# Fitting an antibody to a CDGSH iron-binding domain

The target was a bacterial protein containing an iron-binding zinc finger domain of the CDGSH type. The sequence used may cover only one domain of it.

Target sequence: MDKTVVKCFKNGPYEIQGEVEITDANGKKVSKDGTGTYHLCRCGGSSKKPFCDGTHSRIQFKSE

The binding site comprised a short helix and the loops and strands around it. The binder was an antibody Fv, made of a VH and a VL chain.

Starting design: VH: EVQLVQSGAEVKKPGSSVKVSCKASGYTSKYYSVSWVRQAPGQGLEWMGEIEPSFGTLYYAQKFQGRVTITADESTSTAYMELSSLRSEDTAVYYCARAYILAEEPTYYWGQGTLVTVSS VL: NFMLTQPHSVSESPGKTVTISCTRSSGSITSRSVQWYQQRPGSAPTTVIYRSSERPSGVPDRFSGSIDSSSNSASLTISGLKTEDEADYYCQSLDDNYDSFVFGGGTKLTVL

This is the structural model for those sequences.
């Protein structure tokens, strides 16, 4: 099986590359079919959770 | 390296609009922000707003809300700032500043500035 | 919103050390990172400190940034002053709503 890759950007979001299904808290699908690239909020500040909106850069978020 | 080149100086009449462009060239990423900052003669830096095109995020300073429009054309790597209803107090150098927002070390590159003079 | 207050000017001799303060008017200086920009006459600003104390690549290690929570301030310290350091210096933070950048009023550094 090919693995979906999750990259943890230093000081930034999680990046998912591959075929994945992402659902919201109600089970509604928020990902597209097939292979894609997604950036998920890690800093906790995004106004578009679960997706990154760039707030990590503006707040100068720091992480491994 | 990334270079930012802004459009040329403009002389405008009160009540008109100006649109300043900021084109990036060189090594670029589509994950970037562009902030607009102005500086009146002999004064400090004043933030106007920011766009982050890849994430679809826009911010406007409250002072400029309703008069400023910030856009980006990703196909040409160009951001635009349009300021309407110009007054003499809007005479300033207008800067764009670009950051690569997925970089480990965020690096801000600034354009050369665009002088906008508003006079009767 | 809060304000960031800087001294209007500071001066010091080549080879010496200068500290430029940036005091936050309300809320804690520690709630947001502080950036520092250098602007030489006739030029666009450049970043010399981000995340309150980190230097971008290419910025000499004689530039340092710090936070003092007891005085609710950030500081830019430049040691081994050179005539090329003569510039205006601005501190900057993000407001508590993640909306607006807040700039300090700027400090003119003269190297005599």
């Amino acid at each position: 099986m090919d693995k979906t890759v999750v990259k943890c950007f230093k000081n930034g979001p999680y990046e998912i590359q591959g075929e994945v299904e992402i659902t919201d808290a109600n089970g509604k699908k928020v990902s597209k079919d097939g292979t894609g690239t997604y950036h998920l909020c890690r800093c906790g500040g995004s106004s578009k959770k679960p997706f990154c909106d760039g707030t990590h850069s503006r707040i100068q978020f720091k992480s491994e | 390296e990334v270079q930012l080149v802004q459009s040329g100086a403009e002389v405008k009449k009160p009540g008109s609009s100006v649109k300043v462009s900021c084109k990036a060239s060189g090594y670029t990423s589509k994950y970037y922000s562009v902030s607009w900052v102005r500086q009146a003669p002999g004064q400090g830096l004043e933030w106007m707003g920011e766009i982050e095109p890849s994430f679809g995020t826009l911010y406007y300073a409250q002072k400029f809300q309703g008069r400023v429009t910030i856009t980006a054309d990703e196909s040409t790597s160009t951001a635009y700032m349009e300021l309407s209803s110009l007054r003499s107090e809007d005479t300033a150098v207008y800067y764009c500043a670009r950051a690569y927002i997925l970089a480990e070390e965020p690096t801000y590159y600034w354009g050369q500035g665009t002088l906008v003079t508003v006079s009767s | 919103n809060f304000m960031l207050t800087q001294p209007h000017s500071v001066s010091e001799s080549p080879g010496k050390t200068v500290t430029i303060s940036c005091t936050r008017s309300s809320g804690s200086i520690t709630s947001r990172s502080v950036q520092w920009y250098q602007q030489r006459p006739g030029s666009a600003p450049t970043t010399v400190i981000y995340r309150s104390s980190e230097r971008p690549s290419g910025v000499p290690d004689r530039f340092s940034g710090s936070i003092d929570s007891s005085s609710n301030s950030a500081s830019l310290t430049i040691s081994g002053l050179k005539t090329e350091d003569e510039a205006d210096y601005y501190c900057q933070s993000l407001d508590d709503n993640y909306d607006s950048f807040v700039f300090g009023g700027g400090t003119k550094l003269t190297v005599l």

The target's helix ran from T55 to I59, with C52, D53 and G54 leading in and Q60, F61 and K62 leading out. Below, antibody residues carry a VH or VL label and are numbered sequentially along each chain, not by an antibody scheme. Unlabelled residues belong to the target.

All structures and binding effects here came from computation, not measurement. Each variant was made from, and compared with, the parent sequence, meaning the best design up to that point.

## The helix and its flanking loops

The first variant was VL R51W/F101S. VL R51 had touched N11, Q60 and K62 and hydrogen-bonded to the backbone of Q60 and F61, while VL F101 had rested against R58. The pair was predicted to weaken binding. No reliable pose emerged, so contacts could not explain the loss.

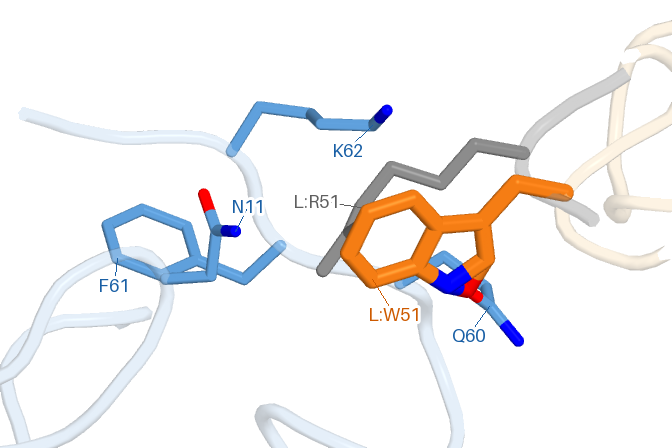
VL R51W near target N11, Q60, F61 and K62, with the old side chain in gray, the new one in orange and target residues in blue. In every panel, a dashed line is a polar contact in that particular model; some don't hold up in repeat predictions, and the text doesn't count them.

VL Y98P replaced a CDR-L3 tyrosine that lay against T55 and I59 and bonded to R58 through its backbone. Predicted binding was about the same. Proline only grazed R58, and the backbone bond from VL D99 to R58 disappeared. New contacts, VH E52 with G54 and VL R32 with I59, may have compensated.

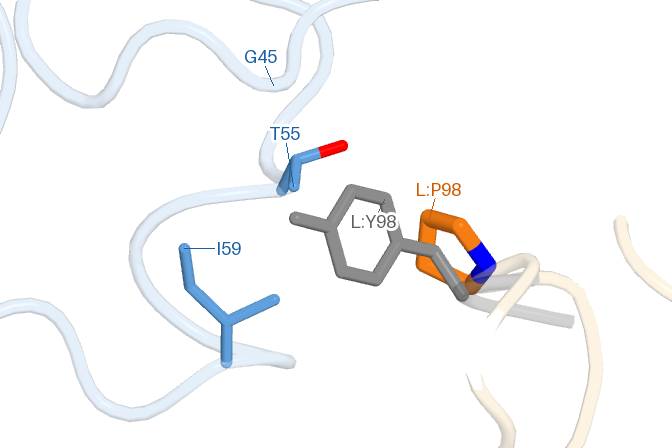
VL Y98P beside target G45, T55 and I59.

VH F55P came paired with VL F101I. The VH ring had covered H39, C52, D53 and G54, with its backbone bonded to K48, and the VL ring had touched R58. This variant was predicted to bind more weakly. It could not be placed with confidence. Proline might have disrupted CDR-H2, but neither edit was tested alone.

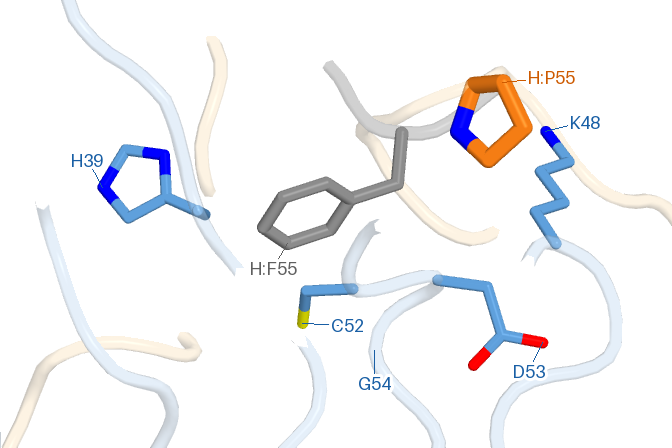
VH F55P laid onto the parent's pose, with target H39, K48, C52, D53 and G54.

VL Q35N/F101D shortened a glutamine touching Q60 and replaced the ring beside R58 with an acid. Binding was predicted to stay roughly level. VL N35 hydrogen-bonded to Q60, as did the backbone of VL R51, and VL D101 formed a salt bridge with R58. These gains perhaps balanced the loss of the ring and of VL D99's backbone bond to R58.

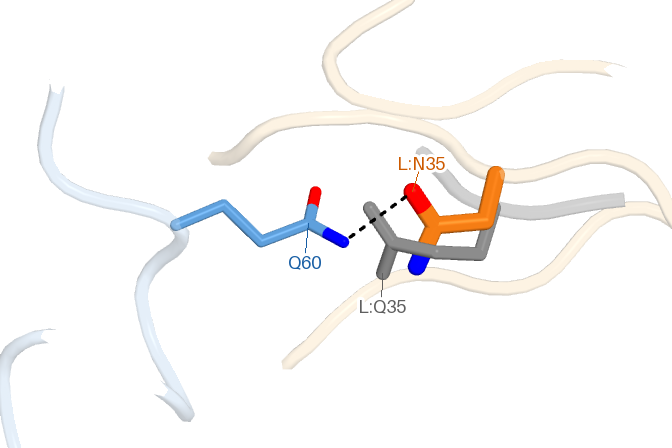
VL Q35N next to target Q60.

Another variant combined VH I101V with VL D99T. The isoleucine had touched S57 and made a backbone hydrogen bond to H56, while the aspartate's backbone had bonded to R58. Little changed in predicted binding. The S57 contact went, but both backbone bonds survived, suggesting that the main chain mattered more here than the side chains.

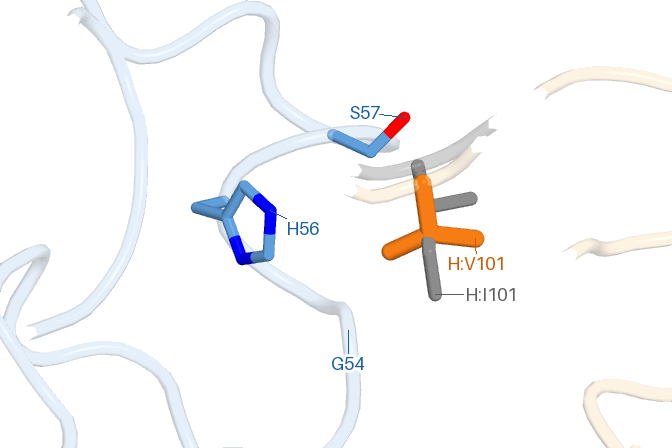
VH I101V with target G54, H56 and S57.

## The strands and the D53 loop

VH L102M changed the CDR-H3 leucine lying on F9, P13 and H39. The variant was predicted to bind about as tightly as the parent sequence. Methionine reached the same residues, as might be expected of a flexible, nonpolar side chain of similar size.

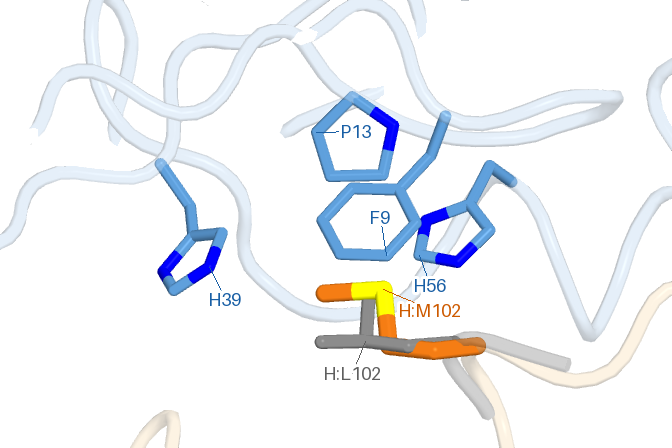
VH L102M among target F9, P13, H39 and H56.

In CDR-H2, VH T57N replaced a threonine that hydrogen-bonded to the backbone of D53. The edit was predicted to weaken binding. Asparagine can also form hydrogen bonds, though with a different reach and shape. Without a dependable pose, a geometric mismatch remained only a guess.

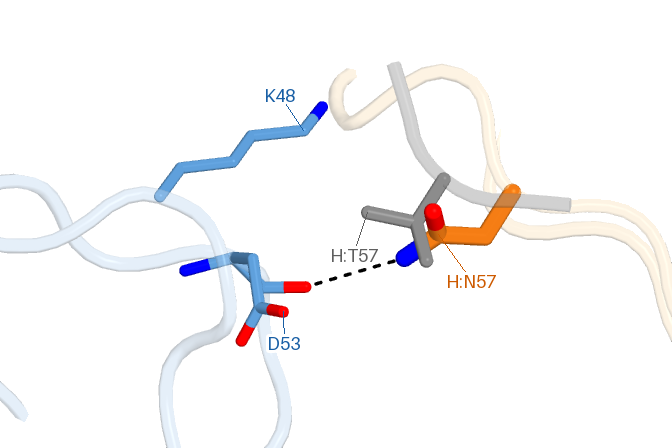
VH T57N near target K48 and D53.

## Where VL meets R58, I59 and Q60

VL D99E lengthened the acid whose backbone bonded to R58. Predicted binding hardly moved. Glutamate kept that bond, which needs no particular side chain. The starting design was still the parent sequence.

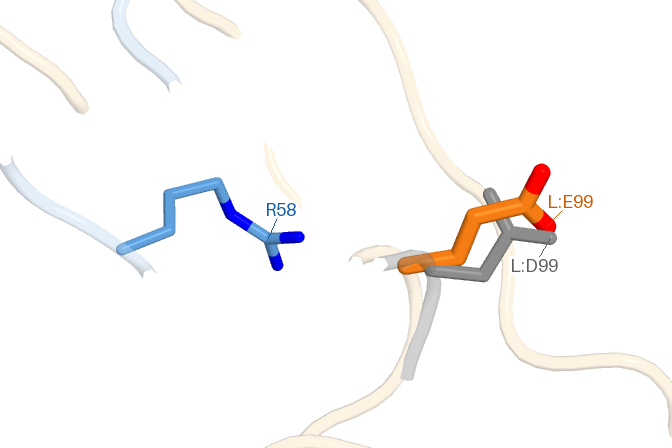
VL D99E beside target R58.

VL S33P/D99T altered the same aspartate along with a CDR-L1 serine that touched Q60 and hydrogen-bonded to the backbone of I59. This variant was predicted to bind more tightly, and both edits entered the parent sequence.

VL P33 nestled against I59 and Q60, and VL T99 kept the backbone bond to R58. Q60 gained a contact with VL Y50 and hydrogen bonds with VL Q35 and the backbone of VL R51, although VH L102 slipped off H39. Proline's rigid ring may have settled the loop against the end of the helix. VL D99T had looked neutral in its earlier pairing, but no variant isolated either edit.

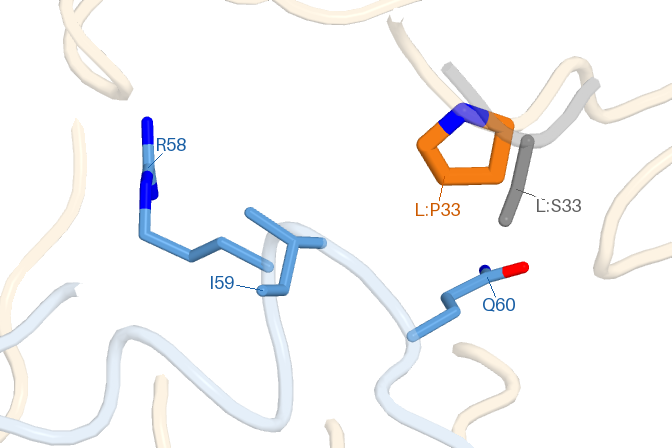
VL S33P with target R58, I59 and Q60.

VL Q35F put a ring in place of the glutamine that now both touched and hydrogen-bonded to Q60. Weaker binding was predicted. Phenylalanine still reached Q60 but could not bond to it. VL Y50 also lost Q60, and VH E104 lost its backbone bond to N11. Since asparagine had been tolerated in a pair, this position probably suited a modest polar side chain.

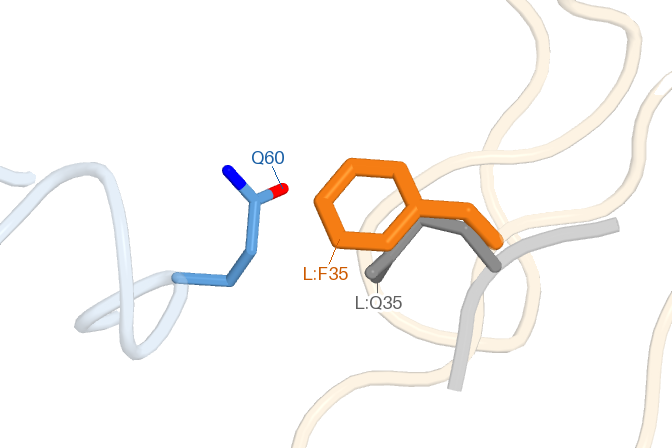
VL Q35F next to target Q60.

VL L94W enlarged a CDR-L3 leucine that sat against R58 and I59. The result was predicted to bind far more weakly. Tryptophan kept R58 but not I59, and VL F101 lost its own contact with R58. The bulky indole likely crowded the space around the helix.

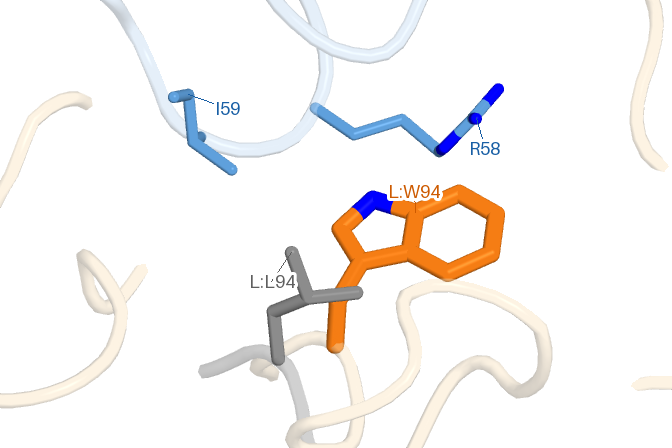
VL L94W beside target R58 and I59.

## CDR-H2 and the turn at G54

VH F55Y added a hydroxyl to the ring covering H39, C52, D53 and G54. It left predicted binding essentially unchanged and was not kept. Tyrosine preserved those contacts and the backbone bond to K48, and added a hydrogen bond to H39. Across the interface, however, Q60 lost its recently gained links to VL Q35, VL Y50 and VL R51, possibly cancelling any benefit.

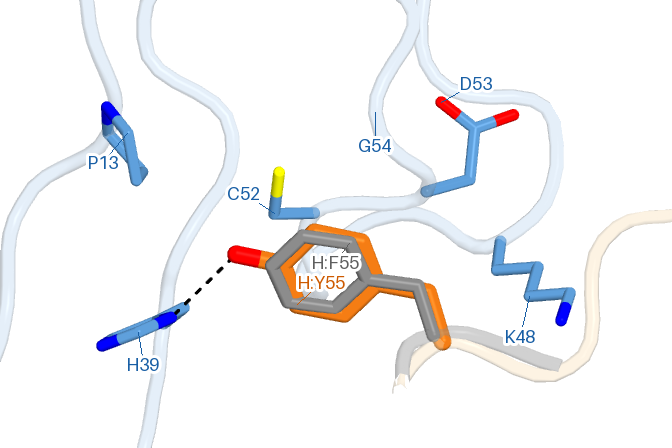
VH F55Y among target P13, H39, K48, C52, D53 and G54.

VH E52I replaced a glutamate that only brushed D53, G54 and R58. This edit was predicted to strengthen binding and joined the parent sequence. Isoleucine packed against G54. Glycine leaves its backbone exposed, offering a surface that a nonpolar side chain can cover. Removing a negative charge near D53 may also have helped.

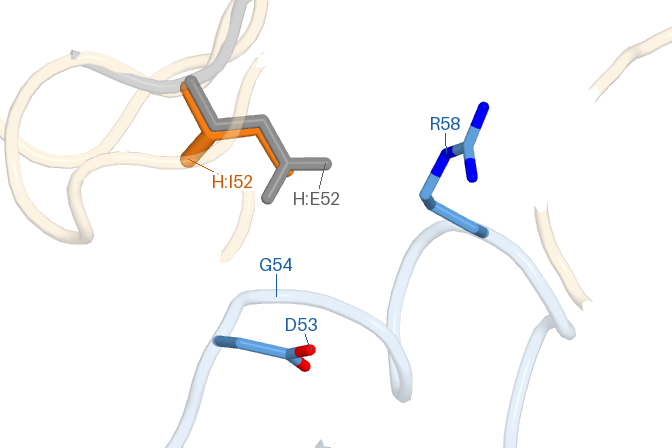
VH E52I with target D53, G54 and R58.

VH I52D and VL Y98Q together changed that isoleucine on G54 and the tyrosine then touching G45, T55 and I59. The combination was predicted to bind more weakly. Aspartate scarcely reached D53 or G54, and VH T57's hydrogen bond to D53 became a simple contact. VL Q98 lost T55, kept I59 and its backbone bond to R58, and bonded to the backbone of G45. An acid near D53 was a plausible cause, given that VL 98 had tolerated proline, but the two effects were not separated.

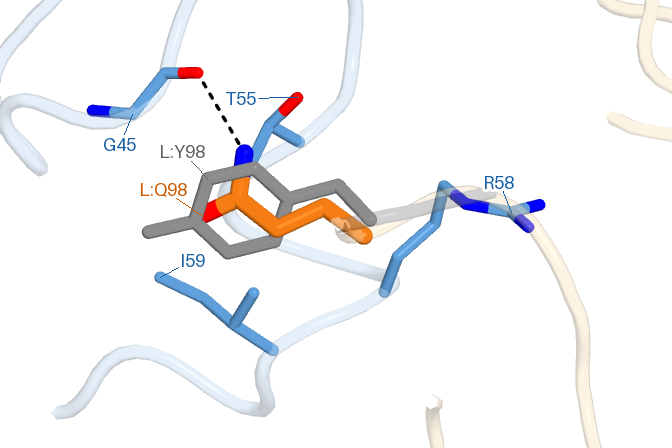
VL Y98Q near target G45, T55, R58 and I59.

## R58, the K62 loop and the strand face

VL F101E exchanged the ring against R58 for glutamate. It was predicted to weaken binding sharply. Despite its opposite charge, glutamate made almost no contact with R58, and VL Y98 lost G45. The shorter aspartate had formed a salt bridge here, in an earlier parent and alongside another edit. An acid could perhaps stand in for the ring only when it was positioned to pair with the arginine.

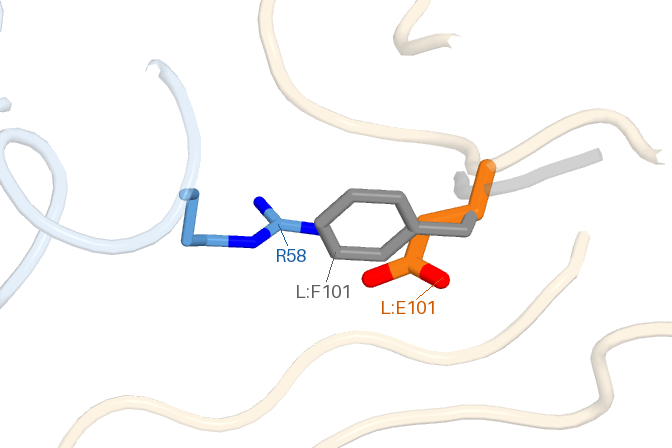
VL F101E beside target R58.

VL R51W/L94T edited the arginine that touched Q60 and K62 and bonded to the backbone of Q60 and F61, plus the leucine against R58. Much weaker binding was predicted. Tryptophan touched N11, Q60 and K62 but lost the F61 bond. Threonine touched R58 and I59 and bonded to the backbone of R58, and VL R32 gained I59. Meanwhile, VH E104 lost its salt bridge to K10, VL P33 lost I59 and VL Y50 lost Q60, suggesting a disturbance well beyond the edited positions.

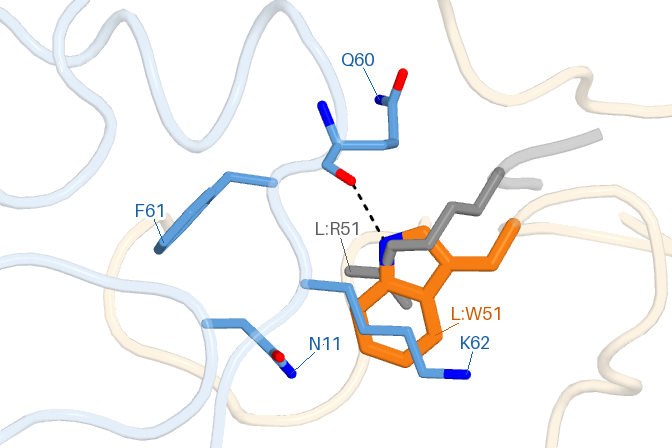
VL R51W, from the pairing with VL L94T, with target N11, Q60, F61 and K62.

VL R51W was also made alone, replacing the same arginine along Q60, F61 and K62. This variant was predicted to bind more weakly. Tryptophan kept the bonds to Q60 and added contact with N11, but the F61 bond and VL Y50's contact with Q60 were gone. Arginine's branched tip, rich in hydrogen-bond donors, probably matched this stretch of backbone better. The loss was smaller than for the pair, implying that VL L94T had added to the cost there.

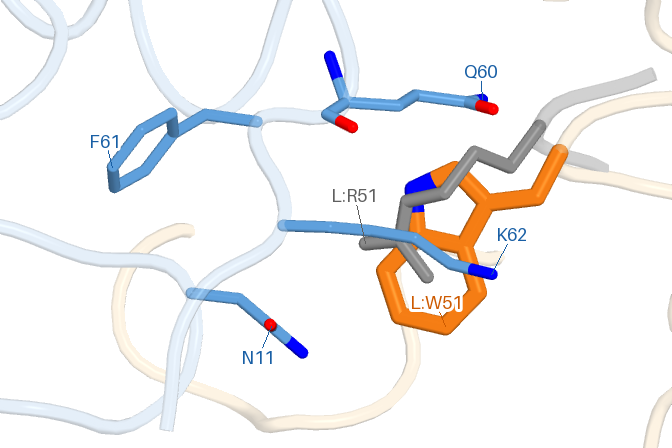
VL R51W alone, with target N11, Q60, F61 and K62.

VH L102Y was combined with VL Q35F, changing the leucine that by then lay on F9, P13 and H39 again, and the glutamine bonded to Q60. Together they were predicted to weaken binding greatly. Tyrosine kept the leucine's contacts, reached H56 and hydrogen-bonded to H39. Phenylalanine touched Q60, but Q60 lost its bonds to VL 35 and the backbone of VL R51, along with its contact with VL Y50. VL Q35F alone had cost less in an earlier parent, so the tyrosine may have contributed, though its contacts did not show how.

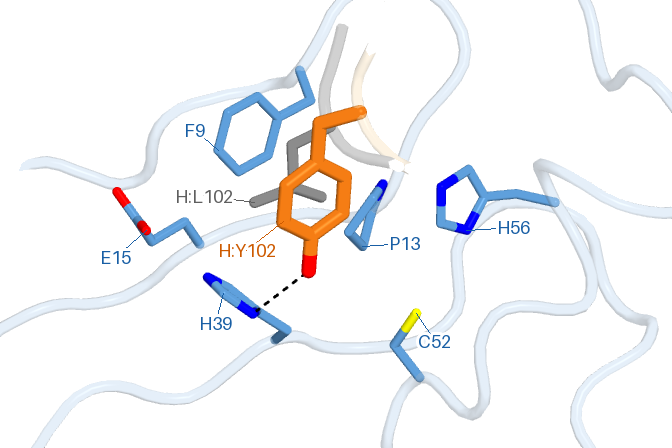
VH L102Y among target F9, P13, E15, H39, C52 and H56.

## What this target wants from a binder

The best design carried VH E52I and VL S33P/D99T. It was predicted to bind far more tightly than the starting design, and its interface was modelled with moderate confidence.

Final design: VH: EVQLVQSGAEVKKPGSSVKVSCKASGYTSKYYSVSWVRQAPGQGLEWMGEIIPSFGTLYYAQKFQGRVTITADESTSTAYMELSSLRSEDTAVYYCARAYILAEEPTYYWGQGTLVTVSS VL: NFMLTQPHSVSESPGKTVTISCTRSSGSITSRPVQWYQQRPGSAPTTVIYRSSERPSGVPDRFSGSIDSSSNSASLTISGLKTEDEADYYCQSLDDNYTSFVFGGGTKLTVL

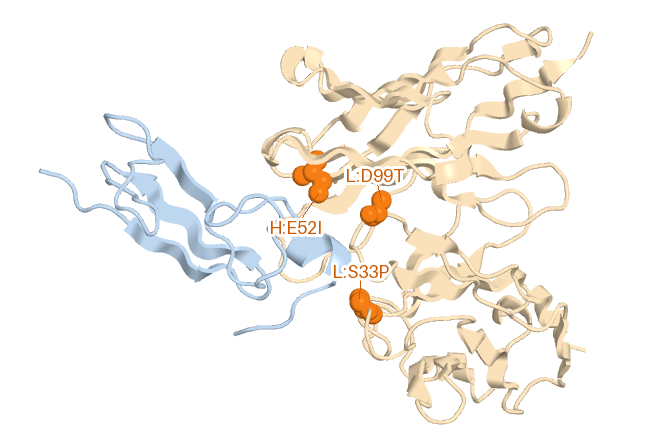
The whole final complex, with the target in pale blue, the antibody in pale orange and side chains that differ from the start as orange spheres.

At the helix, the predictions favored surrounding R58 with VL L94, VL F101 and VH Y59, while VH E50 supplied the salt bridge. Beyond it, they favored proline at VL 33 (tested only with VL T99), an amide at VL 35 to bond with Q60, and arginine at VL 51 to hold the backbone of Q60 and F61.

On the VH side, they favored nonpolar isoleucine at VH 52 against G54, an aromatic ring at VH 55, threonine at VH 57, and leucine or methionine at VH 102. The salt bridges from VH E104 to K10 and from VL E54 to K62 were present in the final model, but neither position was edited. VL 98, VL 99 and VH 101 appeared more forgiving.

The predictions argued against large rings at VL 35, VL 51 and VL 94, glutamate at VL 101, asparagine at VH 57, and probably any acid at VH 52. Overall, they favored side chains that fitted the available space and preserved their neighbours' contacts, since an extra hydrogen bond or an opposite charge was not enough by itself.